# Reshaping a minibinder against a Pseudomonadota periplasmic protein

A methionine at the end of a helix marked the binding site on this target, a periplasmic protein from Pseudomonadota. The site also included a neighboring strand and a charged patch farther along the helix.

Target sequence: MNIRTAFALCAIALSAAAAAYAKEIKIDANNTPYSEADAQKLAATAVGMGVKEPISLNGGSGSITVSGSSATQCVFKVGNGGALQIQGLNCK

Starting binder sequence: GEEEEELEEIIEKIKEMIDDPEVLEEVIKAGKENPELMKQLIEQFEENGPEKFEEIKEEVEDEEEAVELYKEDKHELFKIFVELLEESQ

The 89-residue binder used helices 3 and 4 to meet that methionine, target Met49, and its surroundings. Each step made substitutions in the working design, the best binder up to that point, and was compared with it. All structures were predicted and all effects were calculated at the interface, with nothing measured.

## Step 1: Q40F/L77F/I80D/E83D

Binder Gln40, in helix 3, hydrogen-bonded to the backbone of target Leu89. In helix 4, Leu77 rested against target Thr45, Gly48 and Met49, Ile80 met target Lys41 and Ala44, and Glu83 grazed that lysine.

The combination was computed to be strongly unfavorable, and no reliable binding arrangement emerged. Losing a hydrogen bond and putting charge into a nonpolar contact may both have contributed.

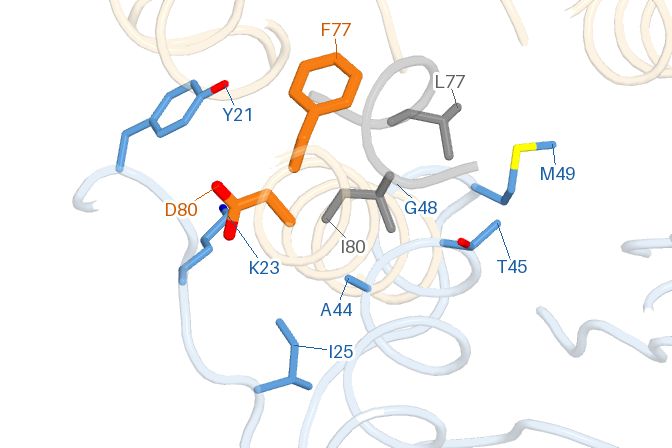
L77F and I80D overlaid on the earlier pose near target Ala44, Thr45 and Met49, with old side chains gray, new ones orange and target residues blue. Here and below, any dashes link polar atoms that lie close in one sampled model; the description keeps to bonds found in a majority of the models.

## Step 2: E76F/E83Y

Aromatic rings replaced two helix 4 glutamates, Glu76 and Glu83, which had only brushed target Ala22 and Lys41, respectively.

Predicted affinity decreased sharply. Neither ring found a substantial contact, and the binder shifted. Its Phe81 gained target Thr45, but its Phe45 left target Met49, possibly a poor exchange.

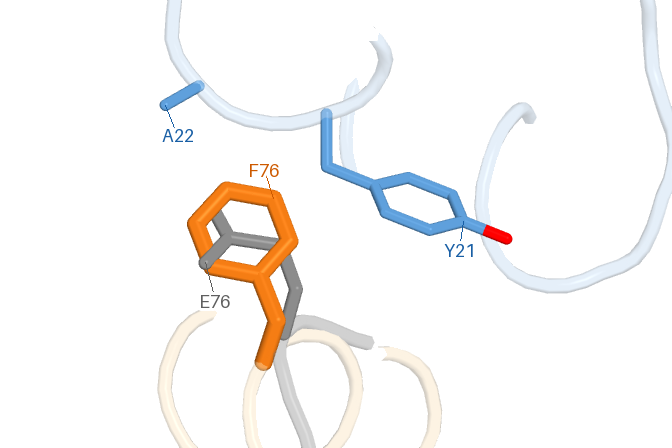
E76F with target Tyr21 and Ala22.

## Step 3: E76Q/L77T/K79Q/F81Q

In helix 4, Leu77 covered target Thr45, Gly48 and Met49, while Phe81 skimmed target Thr45 and Leu89. Binder Glu76 and Lys79 made little or no contact.

The calculation heavily disfavored this set and could not place the binder with confidence. Making two hydrophobic side chains polar may have eroded the binding face.

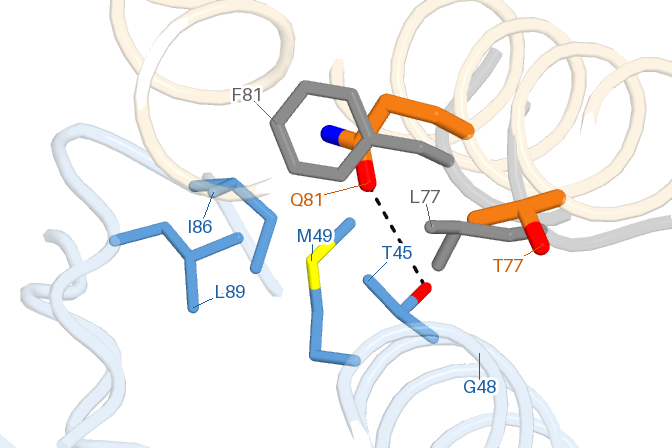
L77T and F81Q with target Thr45, Met49 and Leu89.

## Step 4: N48H/I80T/F81H/S88M

Binder Ser88, at the end of helix 4, touched target Gln85 and hydrogen-bonded to the backbone of target Ile86. Binder Ile80 lay against target Lys41 and Ala44, whereas binder Asn48 and Phe81 made glancing contacts.

These substitutions were expected to hurt badly. No dependable pose was found, so the loss of serine's hydroxyl was only one possible cause.

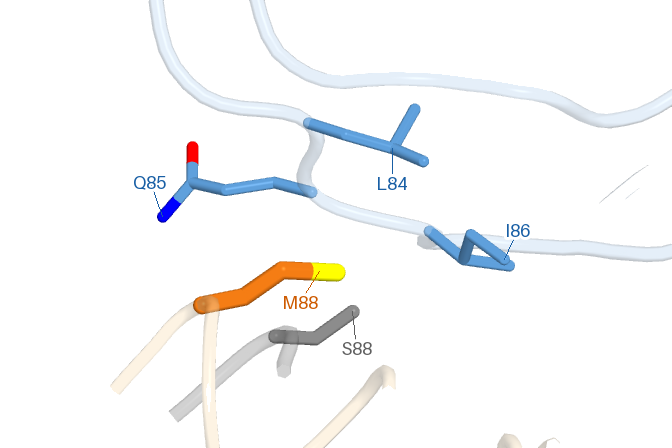
S88M with target Leu84, Gln85 and Ile86.

## Step 5: Q40N/E55Q

In helix 3, Gln40 bonded to the backbone of target Leu89, and Glu55 formed a salt bridge with target Lys52. The first was shortened and the second neutralized.

The modelled interaction got stronger, and this became the working design. Asn40 kept the hydrogen bond and also settled against Leu89. Gln55 gave up the salt bridge but still touched the lysine and bonded to the backbone of target Gly50. Binder Leu41 and Asn48 also closed onto target Met49. Unlike a carboxylate, an amide can donate hydrogen bonds, which may have suited the target's loop, although neither substitution was tested alone.

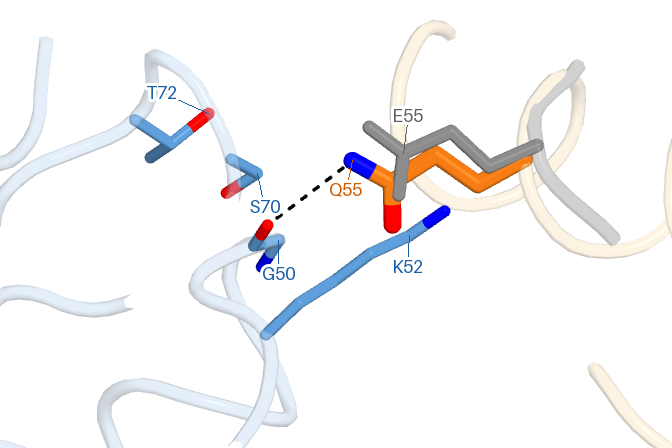
E55Q near target Gly50 and Lys52, with the old binder overlaid on the new pose.

## Step 6: E51R/E65F/L77R/E83L

Binder Leu77 sat against target Thr45, Gly48 and Met49, and binder Glu83 now formed a salt bridge with target Lys41. Binder Glu51 grazed target Thr72, while Glu65 had no lasting partner.

Predicted affinity fell steeply. In a shifted pose, Arg77 bonded to the Gly48 backbone, but the other new residues held no contacts. Reduced packing around Met49 and the lost salt bridge were plausible causes.

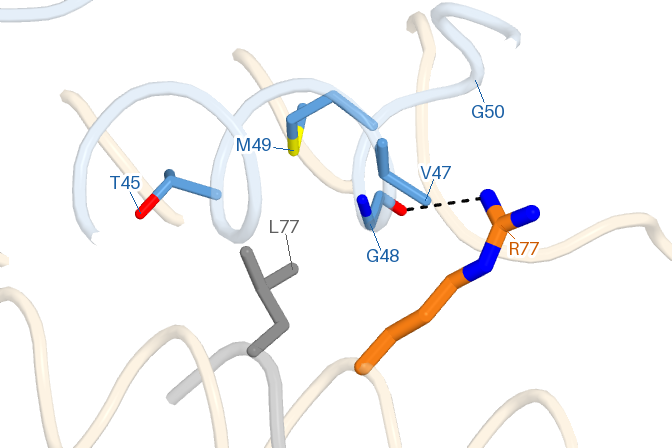
L77R with target Thr45, Gly48 and Met49.

## Step 7: L41F/E51K/K52R/E87Q

In helix 3, Leu41 touched target Met49, Glu51 brushed target Thr72, and Lys52 met target Gly48 while bonding to the Val47 backbone. In helix 4, Glu87 paired with target Lys41 but lay near the negatively charged target Asp38.

The calculation favored this set, and it was carried forward. Binder Gln87 hydrogen-bonded to both Asp38 and Lys41. Phe41 stayed on Met49, Arg52 lay against Val47 and Gly48, and Lys51 remained peripheral. Relief of charge repulsion was a likely benefit, though its share could not be separated from the rest.

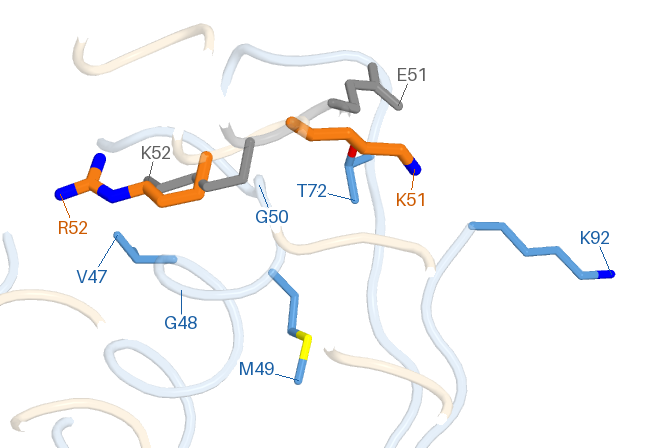
K52R and E51K with target Val47, Gly48 and Thr72.

## Step 8: V60A/D62S

Val60 and Asp62 sat in a binder loop without persistent target contacts.

Predicted affinity was essentially unchanged, so the working design stayed. The smaller replacements also left the target alone, probably explaining the tolerance.

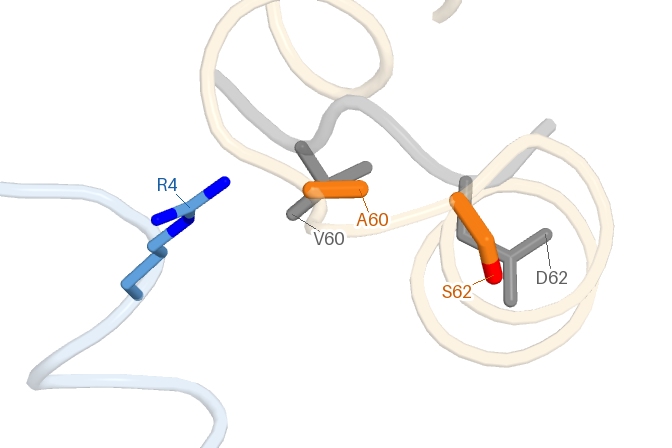
V60A and D62S with target Arg4.

## Step 9: Q44E/N48L/I80V/L84G

Binder Gln44 lay among target Met49, Leu89 and Asn90, hydrogen-bonding to Asn90 and the Cys91 backbone. Binder Asn48 touched Met49 and Cys91, while binder Ile80 and Leu84 flanked target Lys41.

The modelled interaction got much weaker, leaving no trustworthy pose. Glutamate lacks glutamine's hydrogen-bond donor, and glycine removes packing and tends to destabilize helices, so either could have contributed.

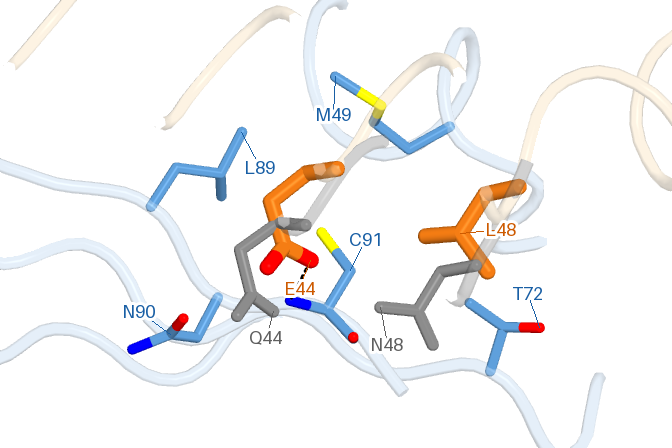
Q44E and N48L with target Met49, Asn90 and Cys91.

## Step 10: N40F/Q55N/E76L/E83D

Binder Asn40 and Gln55 bonded to the target backbone at Leu89 and Gly50, respectively. Binder Glu83 paired with target Lys41, and Glu76 was free of the target.

The set was computed to be unfavorable. Asn55 and Asp83 preserved their polar links with less packing, while Phe40 lost contact. The missing bond to Leu89 probably mattered.

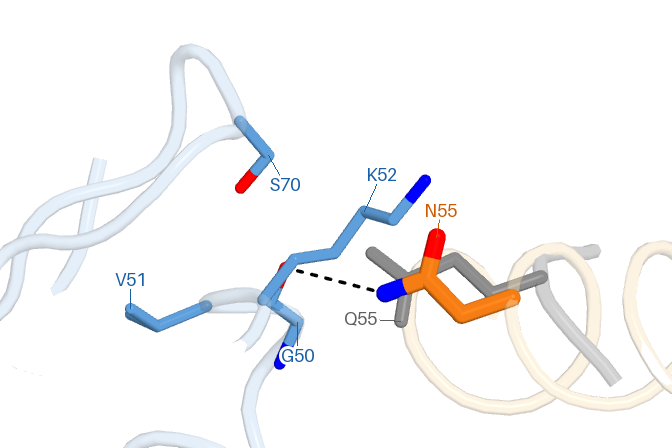
Q55N with target Gly50 and Lys52.

## Step 11: L37F/I80L

Binder Leu37, in helix 3, rested on Ile86 and Gln87 of the target strand, and binder Ile80 on Lys41 and Ala44 of the target helix.

Predicted affinity decreased. Phe37 met target Ile86 and Gly88, and Leu80 additionally reached target Thr45, but binder Glu83 lost its salt bridge. The new hydrophobic shapes may have disturbed that pairing.

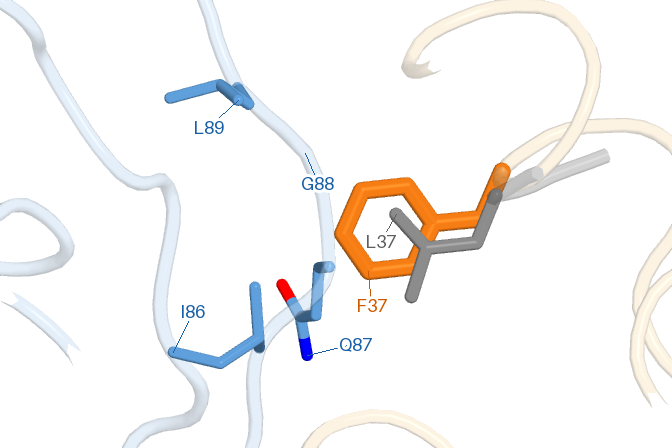
L37F with target Ile86, Gln87 and Gly88.

## Step 12: N40V/Q44V/K51Y/Q87D

Binder Asn40 and Gln44 hydrogen-bonded to the target strand, and binder Gln87 to target Asp38 and Lys41. Binder Lys51 only skirted the site.

This variant was strongly disfavored by the calculation. The binder moved, and although Val44 still touched the strand, neither valine could replace the amide bonds. Tyr51 reached target Gly50, while Asp87 paired with Lys41 but returned negative charge beside Asp38. Lost bonds and renewed repulsion probably combined.

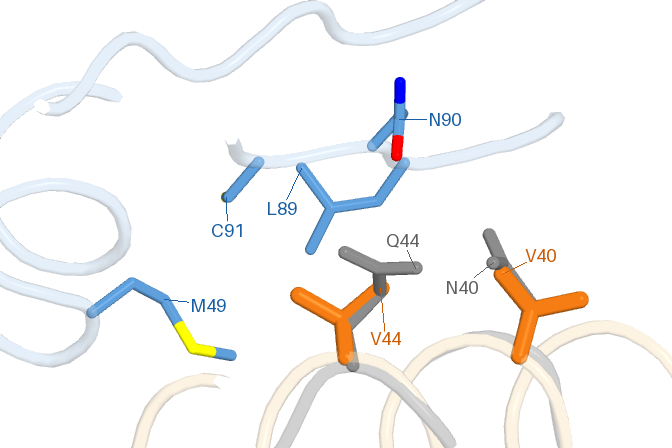
Q44V and N40V near target Met49, Leu89 and Cys91, with the old binder overlaid on the new pose.

## Step 13: N40M/K51Y/Q55N/I80D

Binder Asn40 and Gln55 held the target backbone, Lys51 lay at the rim, and Ile80 contacted target Lys41 and Ala44.

The substitutions were expected to hurt considerably. The pose changed and both backbone bonds disappeared, with Met40 moving onto target Gly88. Asp80 formed a salt bridge with target Lys23, apparently too little compensation.

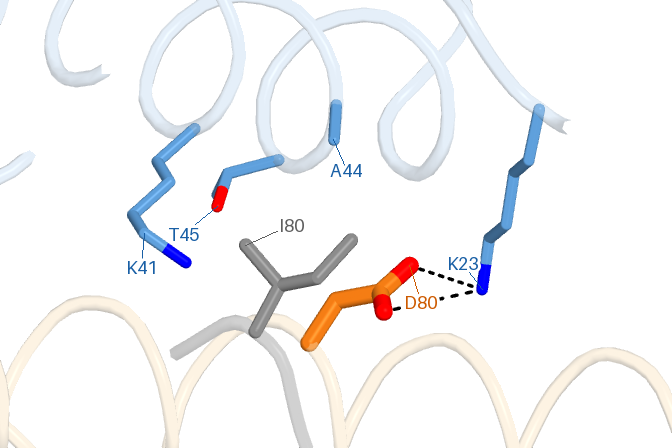
I80D with target Lys23, Lys41 and Ala44.

## Step 14: N40L/Q55W/E83Q/Q87E

Binder Asn40, Gln55 and Gln87 hydrogen-bonded to the target's strand, loop and helix, respectively, and binder Glu83 paired with target Lys41.

The modelled interaction weakened. Trp55 spread over target Gly50, Val51, Lys52 and Ser70, and Leu40 touched target Gly88, but neither bonded to the backbone. The salt bridge passed to Glu87, again close to target Asp38. Broader packing seemingly did not make up for poorer polar matching.

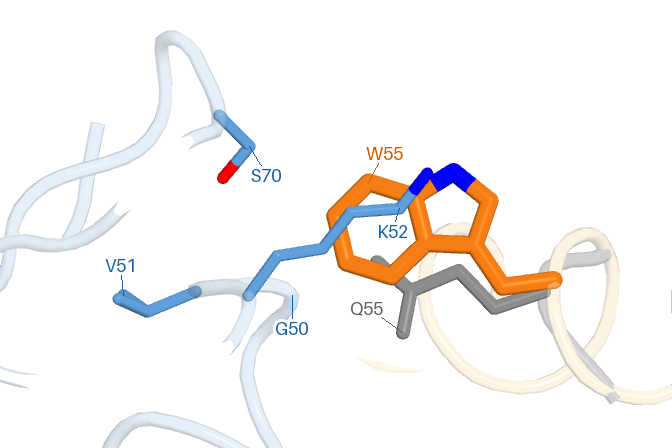
Q55W near target Gly50, Val51, Lys52 and Ser70, with the old binder overlaid on the new pose.

## Step 15: N40T/Q55T/L77Y/Q89S

Threonines replaced the binder's backbone-binding Asn40 and Gln55. Its Leu77 had touched target Thr45 and Gly48, while its terminal Gln89 had no regular partner.

The result was computed to be unfavorable. In an altered pose, Tyr77 met target Ala44, Val47 and Gly48. The threonines touched target Leu89 and Lys52 without hydrogen bonds, perhaps because their hydroxyls lacked the reach.

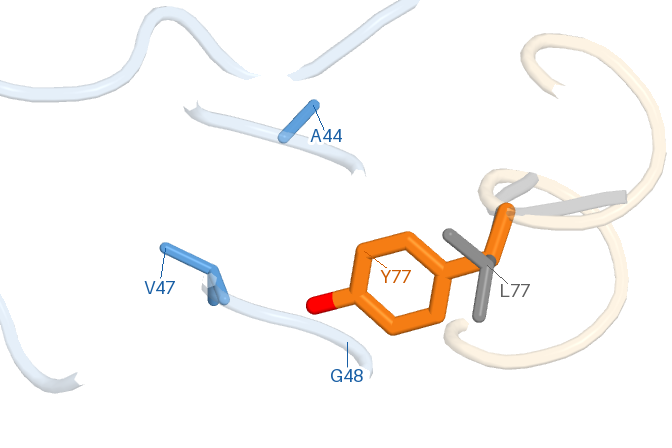
L77Y near target Ala44, Val47 and Gly48, with the old binder overlaid on the new pose.

## Step 16: N40F/Q55E/L84F/S88R

Binder Asn40, Gln55 and Ser88 bonded to the target backbone at Leu89, Gly50 and Ile86, respectively. Binder Leu84 contacted target Lys41 and Ile86.

Predicted affinity dropped markedly. The binder shifted, and Phe84 added contacts with target Leu42 and Leu84. However, those backbone bonds all vanished, which likely outweighed the extra packing.

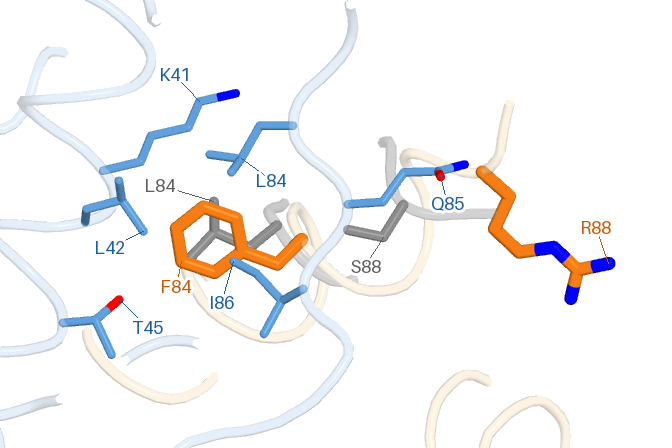
L84F and S88R with target Lys41, Leu42, Gln85 and Ile86.

## Step 17: Q44M/K51R/E76L/L84Y

Binder Gln44 bonded to target Asn90 and Cys91, and binder Leu84 met target Lys41 and Ile86. Binder Lys51 and Glu76 made little or no contact.

The calculation strongly disfavored the combination. Arg51 gained bonds to target Thr72 and the Met49 backbone, Leu76 reached target Tyr21, and Tyr84 reached target Leu84. Yet Met44 offered only packing, and binder Gln87 and Ser88 lost their bonds to target Asp38 and Ile86. The original bonds appeared to be worth more.

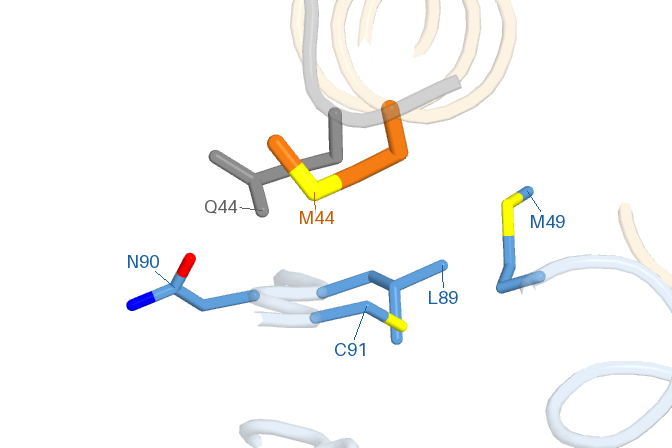
Q44M with target Met49, Leu89, Asn90 and Cys91.

## Step 18: E6L/I80T

Binder Glu6, in helix 1, was outside the interface, while Ile80 touched target Lys41 and Ala44.

The modelled interaction stayed about as strong, and the working design was retained. Leu6 made no contact, and Thr80 kept only Lys41. This suggested that the Ala44 contact was dispensable and that I80T was not the main problem in step 4.

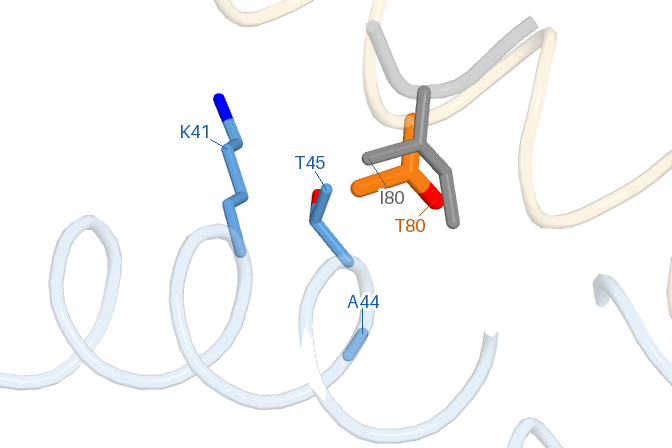
I80T with target Lys41, Ala44 and Thr45.

## The resulting design and what the target wanted

The best design came from step 7 and carried Q40N/L41F/E51K/K52R/E55Q/E87Q. Its interface was predicted with confidence and computed to be far more favorable than the starting one.

Final binder sequence: GEEEEELEEIIEKIKEMIDDPEVLEEVIKAGKENPELMKNFIEQFEENGPKRFEQIKEEVEDEEEAVELYKEDKHELFKIFVELLEQSQ

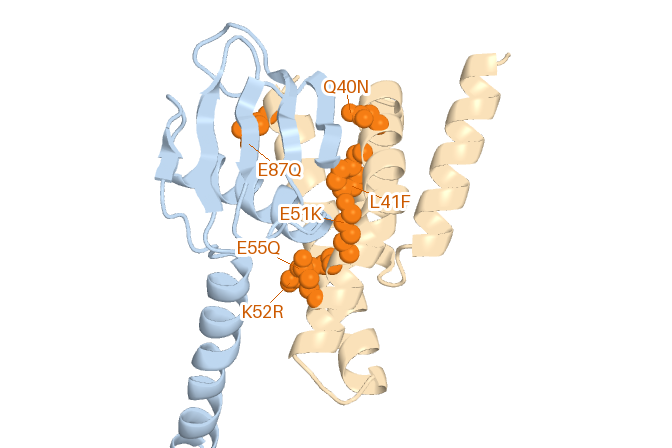
The final complex, with the target pale blue, the binder pale orange and side chains that differ from the start as orange spheres.

The predictions favored neutral hydrogen-bonding side chains on the binder: Asn40, Gln44 and Ser88 along the target strand, and Gln55 at the target's Gly50 loop. At the charged patch, they favored binder Glu83 beside target Lys41, with neutral binder Gln87 bridging that lysine and target Asp38.

For packing, the preferred design surrounded target Met49 with binder Phe41, Phe45 and Asn48. Binder Leu37 lay on the strand, while binder Arg52, Leu77, Ile80 and Leu84 lined the target helix, and position 80 also tolerated threonine.

The calculations disfavored variants that traded backbone hydrogen bonds for hydrophobic bulk, put charge at binder positions 77 or 80, or returned an acid to position 87. Because substitutions always came in groups, these preferences for individual positions remained inferences.